Editing a nanobody against an unannotated Klenkia terrae protein

The target, an unannotated protein from Klenkia terrae: MPAEPVTTEQDCPYLDTAFVEDTVGQQTPTVTTTGIPGGPPPGCTFAKPNGEPALTVEITQAADGVAARTAAVERVAGIGGTAVTDIADGGGIAVGTSQTVLAVADGTLVVVVTVNQESSLQAREITQTVVAAV

The starting binder, a 116-residue nanobody (VHH): EVKLVESGGGLVQPGGSLRLSCAASGSTNGAPIMGWYRQTPGKQRDLVADIFLNGKAFYGDSVKGRFTISRDNTKNTVYLQMNSLKPEDTAVYYCYGFGLSGGIYWGQGTQVTVSS

Co-folded model of the target and the binder:
């Protein structure tokens, strides 16, 4: 078995909390990271005062860039997703009534951003910031 | 409803070439992402290559340098030029598209056989 992911309450290494709060319009006092030490950048969860996530970022390492692209499209295809071709190496976005999921490939990384609102704009802005930092 | 129609498969000797075509009907702009997967019996489908409307293309490592994907947006058609074919390229090749309305569209597949 590969090493287990570790979840830690700490700042997200690639997203400033004030930026996140400004972008999603919600207070997120609890930030946790989840990842394998020495592996790809960890995922980050920005939780509201009630403990529910306002924003979740998942980052995974695919075998190659085509696998990353495939995973990004497949992440949203079954939930009504449409294509995103203008962020990183592309993927898709699914805008739902209670959340928006945006998934893209960045090289061999798969970046999945989930906001708890019906907002492609928030999801896009967060995703662009993550891709620029990782 | 978008339908994908593949053509160009067949039997070829190692080192040979084939050109696959996939025409999308029922769509005025074609899918923003189109390409091919391939599948051999007993294995999962593997992404071979895909291409955006703007021409940006991606290739699997095993075909990079040998295969070229292209598209003609005026005909809503995507092409896969397969050069330096190897027996390992033998598979059913499926055209796919990922459209604006969501979901993945699949063609029925075309057999490519590379045999000495």
């Amino acid at each position: 078995m590969p090493a287990e992911p570790v979840t830690t309450e700490q700042d997200c290494p690639y997203l400033d909390t004030a930026f996140v709060e400004d972008t999603v319009g919600q207070q997120t006092p609890t930030v946790t990271t989840t990842g394998i030490p020495g592996g790809p950048p960890p995922g980050c969860t920005f939780a509201k005062p009630n403990g529910e996530p306002a924003l979740t970022v998942e980052i995974t390492q695919a075998a190659d860039g085509v696998a990353a692209r495939t995973a990004a499209v497949e992440r949203v295809a079954g939930i009504g997703g449409t294509a995103v071709t203008d962020i990183a190496d592309g993927g898709g976005i699914a805008v739902g009534t209670s959340q928006t999921v945006l998934a893209v490939a960045d090289g061999t990384l798969v970046v999945v951003v989930t906001v708890n609102q019906e907002s492609s704009l928030q999801a896009r802005e967060i995703t662009q910031t993550v891709v620029a930092a990782v | 409803e978008v339908k994908l129609v593949e053509s160009g498969g067949g039997l070829v000797q190692p080192g040979g070439s084939l050109r696959l075509s996939c025409a999308a009907s029922g769509s005025t702009n074609g899918a923003p992402i189109m390409g091919w997967y391939r599948q051999t019996p007993g294995k999962q489908r593997d992404l071979v290559a895909d291409i955006f409307l703007n021409g940006k293309a991606f290739y699997g490592d095993s075909v990079k340098g040998r295969f070229t994907i292209s598209r003609d947006n005026t005909k809503n058609t995507v092409y896969l030029q397969m050069n330096s074919l190897k027996p390992e390229d033998t598979a059913v090749y499926y055209c796919y598209g990922f459209g604006l309305s969501g979901g993945i569209y699949w063609g029925q597949g075309t057999q490519v056989t590379v045999s000495s």

The site on the target is a helical stretch carrying Val66, Arg69, Thr70 and Val73, together with loop residues that include Ala77, Ala83, Thr85 and Asp89. The binder meets it with all three variable loops, CDR1, CDR2 and CDR3, and with part of its framework. Numbering is sequential along each chain and follows no antibody scheme.

Every structure and every change in binding described here is computed, not measured. Each mutant is made from the template, meaning the best design so far.

When introduced into the starting binder, G99R is predicted to impair binding. Gly99 in CDR3 only grazes target Thr82 and Ala83. Arg99 makes a backbone-to-backbone hydrogen bond with Ala83, and binder Leu100 gains a backbone hydrogen bond to Thr82. However, binder Phe98 leaves target Ala77 and binder Ile104 leaves target Val73, and these nonpolar losses may outweigh the new bonds.

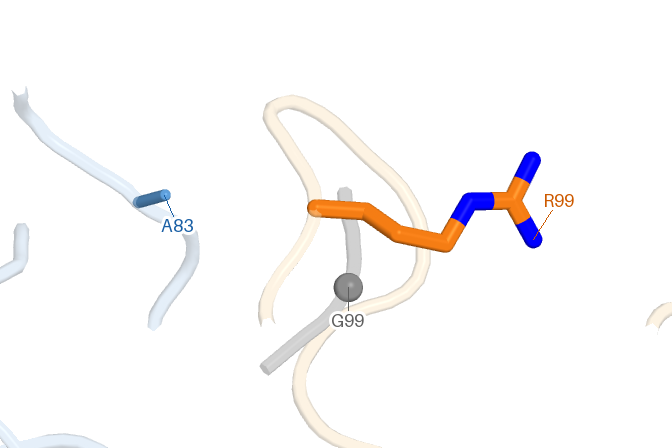
G99R beside target Ala83, with the old side chain in gray, the new one in orange and target residues in blue. Each close-up shows one of several predicted models, with close polar atoms joined by dashes; the discussion ignores those that don't recur across predictions.

The K56R change helps predicted binding. Lys56 in CDR2 forms a salt bridge with target Asp89. Arginine keeps the bridge and adds a hydrogen bond to the backbone of target Ala88, probably because its broad guanidinium group can serve neighboring acceptors at once. This mutant becomes the template.

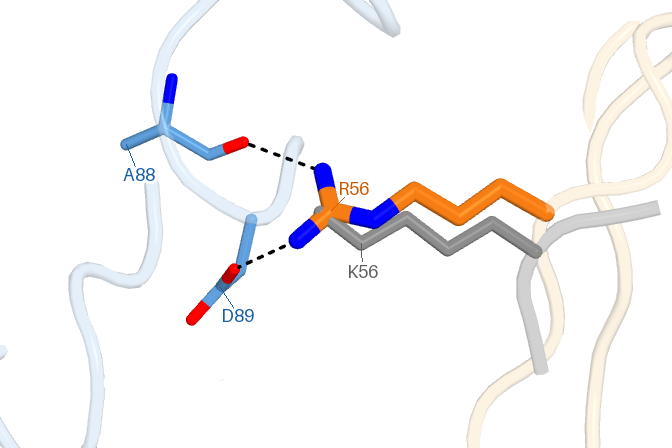
K56R with target Ala88 and Asp89.

After I33L, D50N and G99L, the binder is expected to hold the target far more loosely than the template does. In the template, Ile33 rests on target Ala83 and Thr85, Asp50 pairs with target Arg69, and Gly99 skims the target loop. The mutant cannot be placed reliably, so its contacts are unknown. Removing the charge opposite Arg69 is a plausible cost, but the edits cannot be separated.

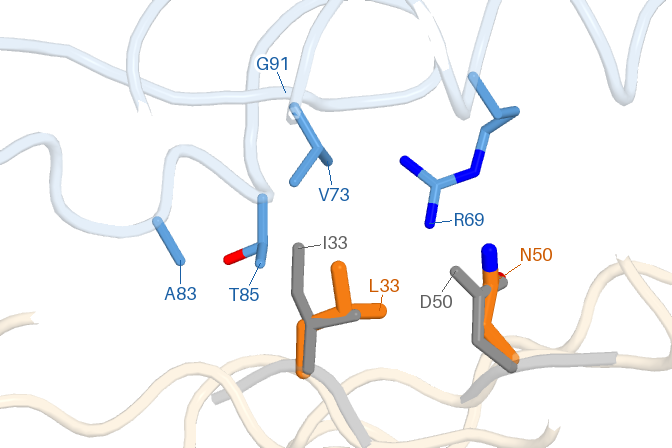
I33L and D50N laid onto the template's pose, near target Arg69, Ala83 and Thr85.

Introducing F52D greatly impairs modelled binding. Phe52 in CDR2 lies against target Arg69 and Thr85. Aspartate keeps only Thr85, and binder Arg56 loses its salt bridge to target Asp89. An acid might seem a good partner for Arg69, but this spot appears to favor a nonpolar side chain with more reach.

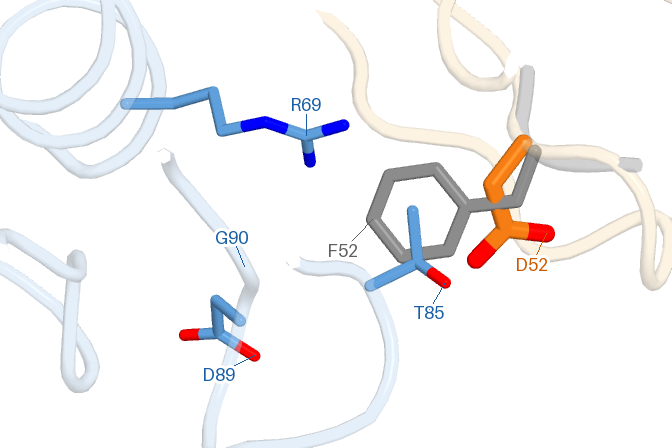
F52D among target Arg69, Thr85, Asp89 and Gly90.

The F52V change hurts predicted binding badly. Valine also touches target Thr85 without reaching Arg69, and binder Ile33 loses its own contact with Thr85. Nonpolar character alone seems insufficient at position 52 when the side chain is this short.

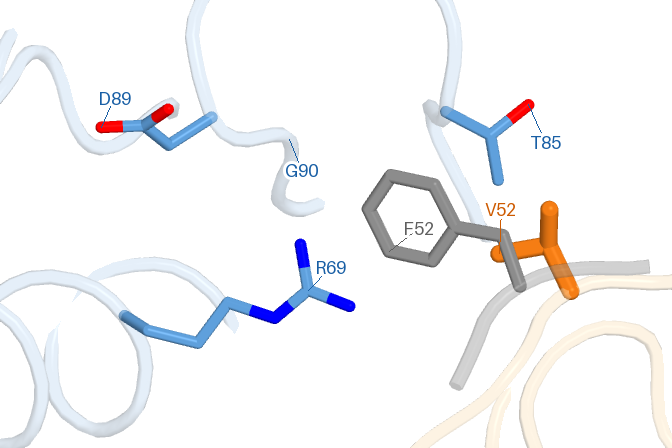
F52V among target Arg69, Thr85, Asp89 and Gly90.

After G99N, the computed hold on the target is far looser than the template's. Gly99 has only glancing contact with target Thr82 and Ala83, and the asparagine mutant yields no dependable bound structure. Such faint original contacts do not explain so large a loss.

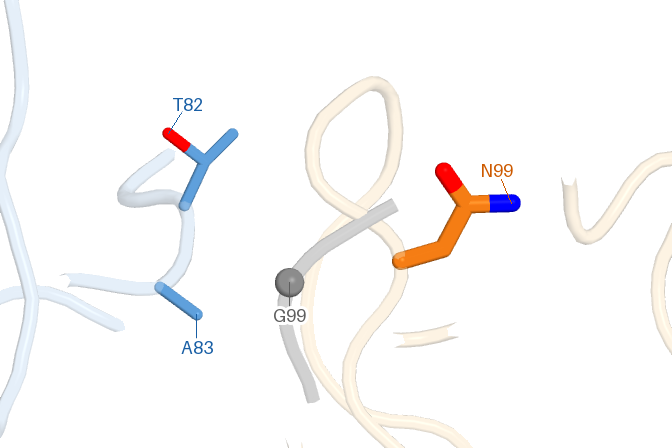
G99N laid onto the template's pose, beside target Thr82 and Ala83.

Placed in the template, F58V is predicted to impair binding severely. The ring of Phe58 in CDR2 sits against target Arg69 and Asp89. With valine, the binder's position on the target is uncertain, leaving it unclear whether the cost comes from losing the ring or from adding a side chain that branches next to the backbone.

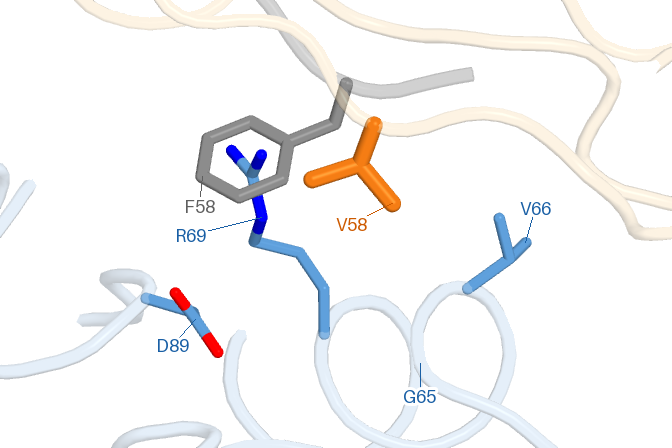
F58V with target Gly65, Val66, Arg69 and Asp89.

The combined I33L, R56F and I104L change hurts computed binding greatly. Phenylalanine cannot supply the bonds that binder Arg56 makes to target Ala88 and Asp89. The leucines reshape side chains that were already in contact, binder Ile33 with target Ala83 and Thr85, and binder Ile104 with target Val73 and Ala77. No trustworthy complex emerges, and any of these edits could contribute.

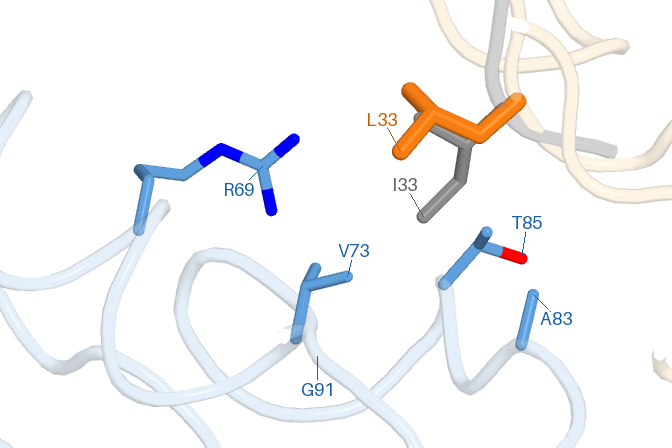
I33L laid onto the template's pose, near target Arg69, Val73, Ala83 and Thr85.

After I33V, G99I and G102Y, the binder is predicted to grip far more loosely than the template. The edits shorten Ile33 where it meets target Ala83 and Thr85, and add bulk at CDR3 glycines that had little or no target contact. The model does not settle on a binding arrangement, so lost packing cannot be told apart from a disturbed loop.

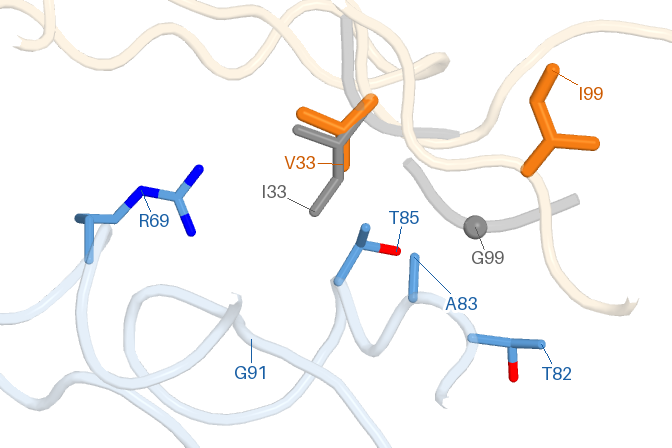
I33V and G99I laid onto the template's pose, near target Thr82, Ala83 and Thr85.

Introduced together, F52L and L53V improve predicted binding. Leu52 keeps the contact with target Thr85, though in this model it lacks the one Phe52 made with target Arg69. Next to it, Val53 now meets Thr85, whereas Leu53 had no lasting contact. Leucine reaches further than valine or aspartate at position 52, and the pair may enclose the threonine better, but neither edit is tested alone. Both are carried into the new template.

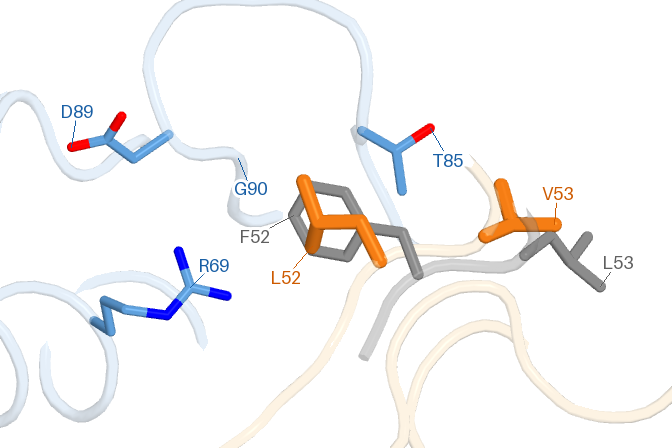
F52L and L53V with target Arg69, Thr85, Asp89 and Gly90.

The joint F58A, L100D and G102L change helps modelled binding. Where Phe58 touched target Arg69 and Asp89, Ala58 sits against Gly65 and Val66 on the target helix. Binder Leu47 gains target Ala67 and Thr70, binder Ile33 gains target Gly91, and binder Phe98 gives up target Gly92. In CDR3, Asp100 only brushes target Gly81 and Thr82, as leucine did, and position 102 still has no persistent contact. The small alanine may let the binder settle closer to the helix in a way valine did not, although the template has since changed and the other edits may matter too. This mutant becomes the template.

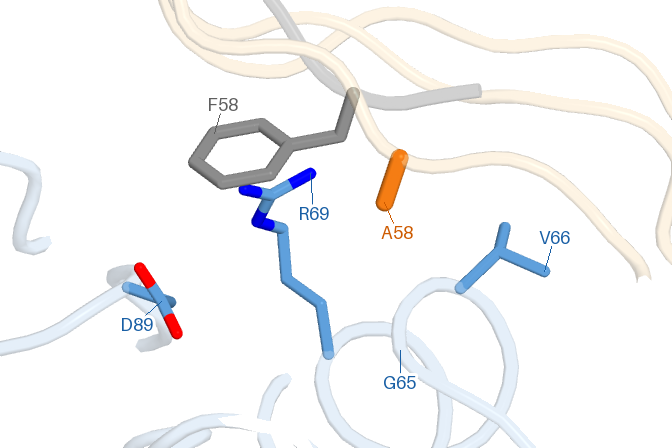
F58A with target Gly65, Val66, Arg69 and Asp89.

After P32D and Y59L, the binder is expected to hold on about as tightly as the template. Asp32 in CDR1 rests on target Ala83 just as proline did, and binder position 59 stays at the fringe near target Val66. Binder Asn54 gains a hydrogen bond to the backbone of target Thr85, while binder Asp50 and Ala58 lose some helix contact. Gains and losses may cancel, and the template is unchanged.

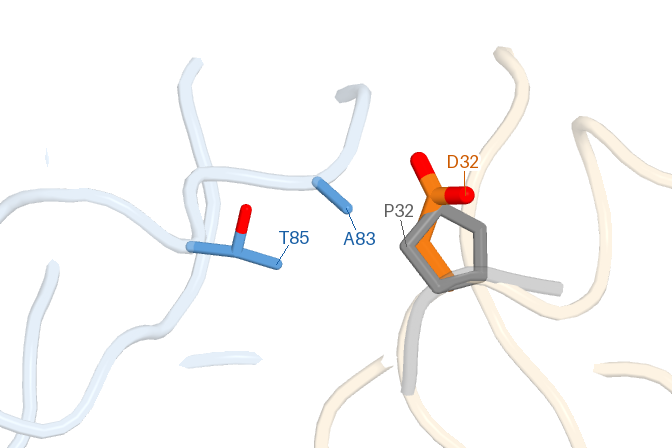
P32D beside target Ala83 and Thr85.

When introduced together, P32Y, Y59S and S101H impair predicted binding. Tyr32 extends beyond target Ala83 to Val73 and Thr85, and hydrogen bonds to the backbone of target Gly91. Binder Ser59 remains peripheral, while His101 loses the contact serine had with target Gly80. Binder Leu47, Asp50 and Ala58 lose packing against target Val66, Arg69 and Gly65, respectively. The tyrosine's added contacts apparently fail to offset a poorer fit elsewhere.

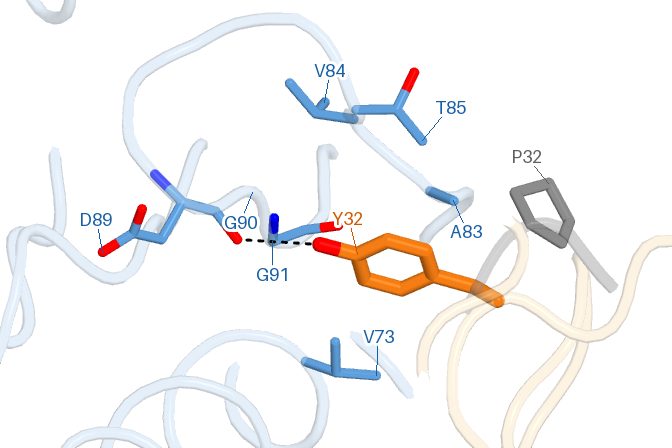
P32Y with target residues including Val73, Ala83, Thr85 and Gly91.

The G103W change hurts computed binding severely. Gly103 in CDR3 lightly touches target Ala77, and tryptophan finds no stable contact. Binder Ile104 comes away from target Val73 and Ala77, and binder Phe98 from target Gly81. The bulky ring, or the loss of glycine's backbone freedom, probably displaces these hydrophobic neighbors.

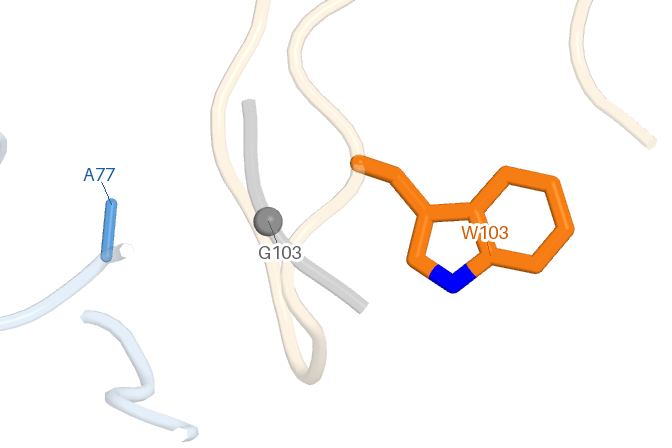
G103W beside target Ala77.

After N54Y, R56K and F98N, the predicted hold is far weaker than the template's. Binder Asn54 only skims target Thr85, but R56K reverses an earlier gain, and F98N puts a small polar group where a ring spanned target Val73, Ala77, Gly81, Thr82 and Ala83. The ring is a likely part of the loss, though the edits come together and the mutant's placement is too uncertain to inspect.

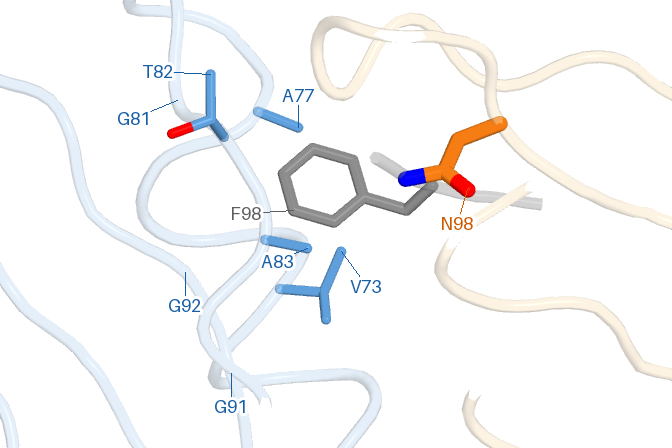
F98N with target residues including Val73, Ala77, Gly81, Thr82 and Ala83.

Added to the template, Y59I and G99V have essentially no effect on modelled binding. Ile59 stays marginal near target Val66, and Val99 loses the backbone hydrogen bond that Gly99 makes to target Ala83 in this template. Binder Ile33 and Asp50 shed some packing, perhaps balanced by binder Tyr96 bonding to target Thr70 and binder Asp100 settling on target Thr82. Gly99 is thus replaceable in this setting, but neither edit is kept.

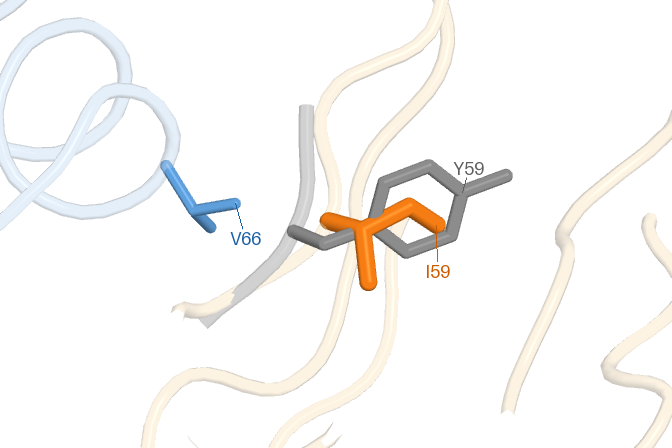
Y59I beside target Val66.

The paired F98M and G103I change hurts predicted binding. Of the target patch under Phe98, methionine retains only Val73, and Ile103 loses glycine's light touch on target Ala77. Binder Ile33 also leaves target Ala83 and Gly91. New CDR2 contacts with target Arg69 and Thr85 do not make up the difference. A flexible chain may cover this patch less well than a flat ring, although G103I could share the blame.

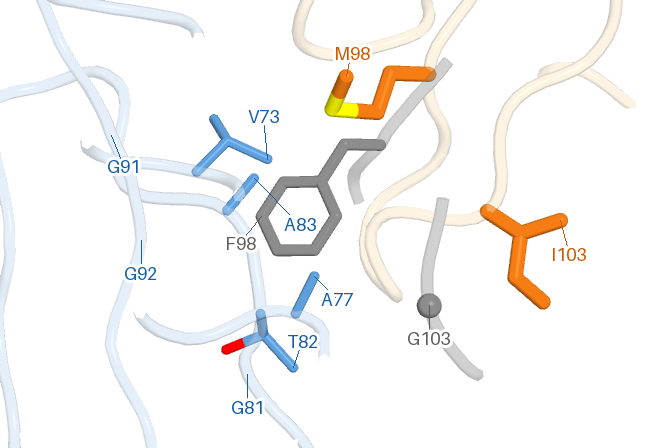
F98M and G103I with target residues including Val73, Ala77, Gly81 and Ala83.

After I33V, the binder is expected to hold on far more loosely than the template. Ile33 in CDR1 spans target Arg69, Ala83 and Gly91, while valine, one carbon smaller, keeps only Arg69. Binder Phe98 also loses target Ala77, Gly81 and Thr82. Despite new hydrogen bonds from binder Asn54 and Arg56, this small trim seems to unseat the packing of CDR3 as well. The template stays.

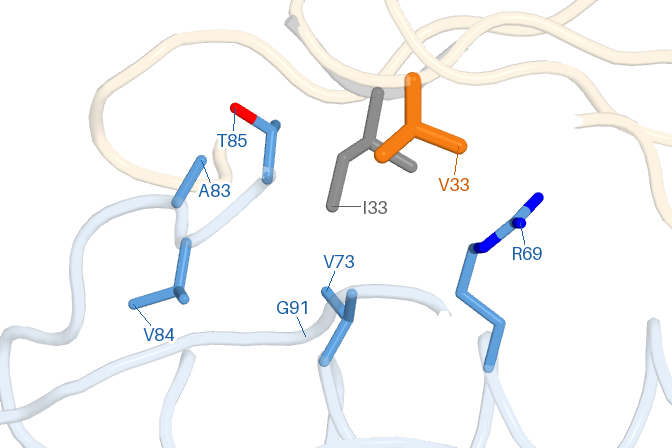
I33V with target residues including Arg69, Ala83 and Gly91.

The best design overall carries F52L, L53V, K56R, F58A, L100D and G102L. It is predicted to bind far better than the starting nanobody, and its interface is modelled with confidence.

Its sequence: EVKLVESGGGLVQPGGSLRLSCAASGSTNGAPIMGWYRQTPGKQRDLVADILVNGRAAYGDSVKGRFTISRDNTKNTVYLQMNSLKPEDTAVYYCYGFGDSLGIYWGQGTQVTVSS

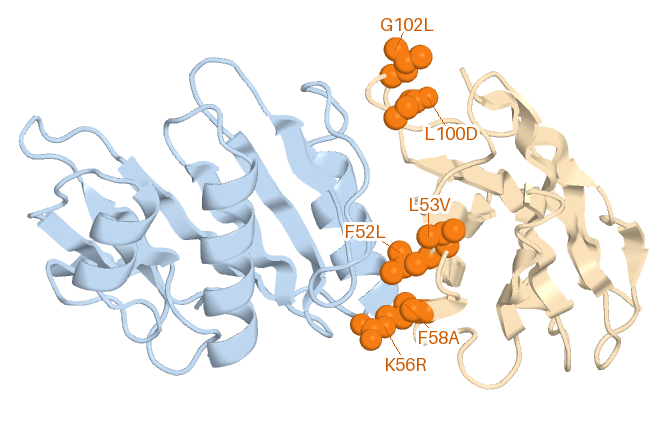
The whole final complex, with the target in pale blue, the binder in pale orange and the side chains that differ from the start as orange spheres.

For this target, the predictions favor a closely fitted hydrophobic center. Binder Ile33 reaches target Arg69, Ala83 and Gly91, the aromatic Phe98 covers the patch running from target Val73 to Ala83, and binder Ile104 adds packing on Val73 and Ala77. The case for isoleucine at 33 rests on a single edit, while positions 98 and 104 change only in company with others.

Around that center, the favored design has complementary charges: binder Asp50 against target Arg69, framework Arg45 against target Glu74, and binder Arg56 against target Asp89. Arginine at 56, which also bonds to the backbone of target Ala88, is the one improvement traced to a single edit. Binder position 52 does best with a sizeable nonpolar side chain near target Thr85, particularly leucine alongside Val53. Alanine at 58, carried with Asp100 and Leu102, goes with broader contact between framework Leu47 and the target helix.

In the binder, the predictions argue against valine at 33, 52 or 58, aspartate at 52, and tryptophan at 103. Glycine is the safest choice at 99, where arginine and asparagine are costly, although valine is tolerated in one combination. Positions 32 and 59 accept some change without benefit. New hydrogen bonds generally bring no predicted gain when the packing of Ile33, Phe98 or Ile104 is lost along the way.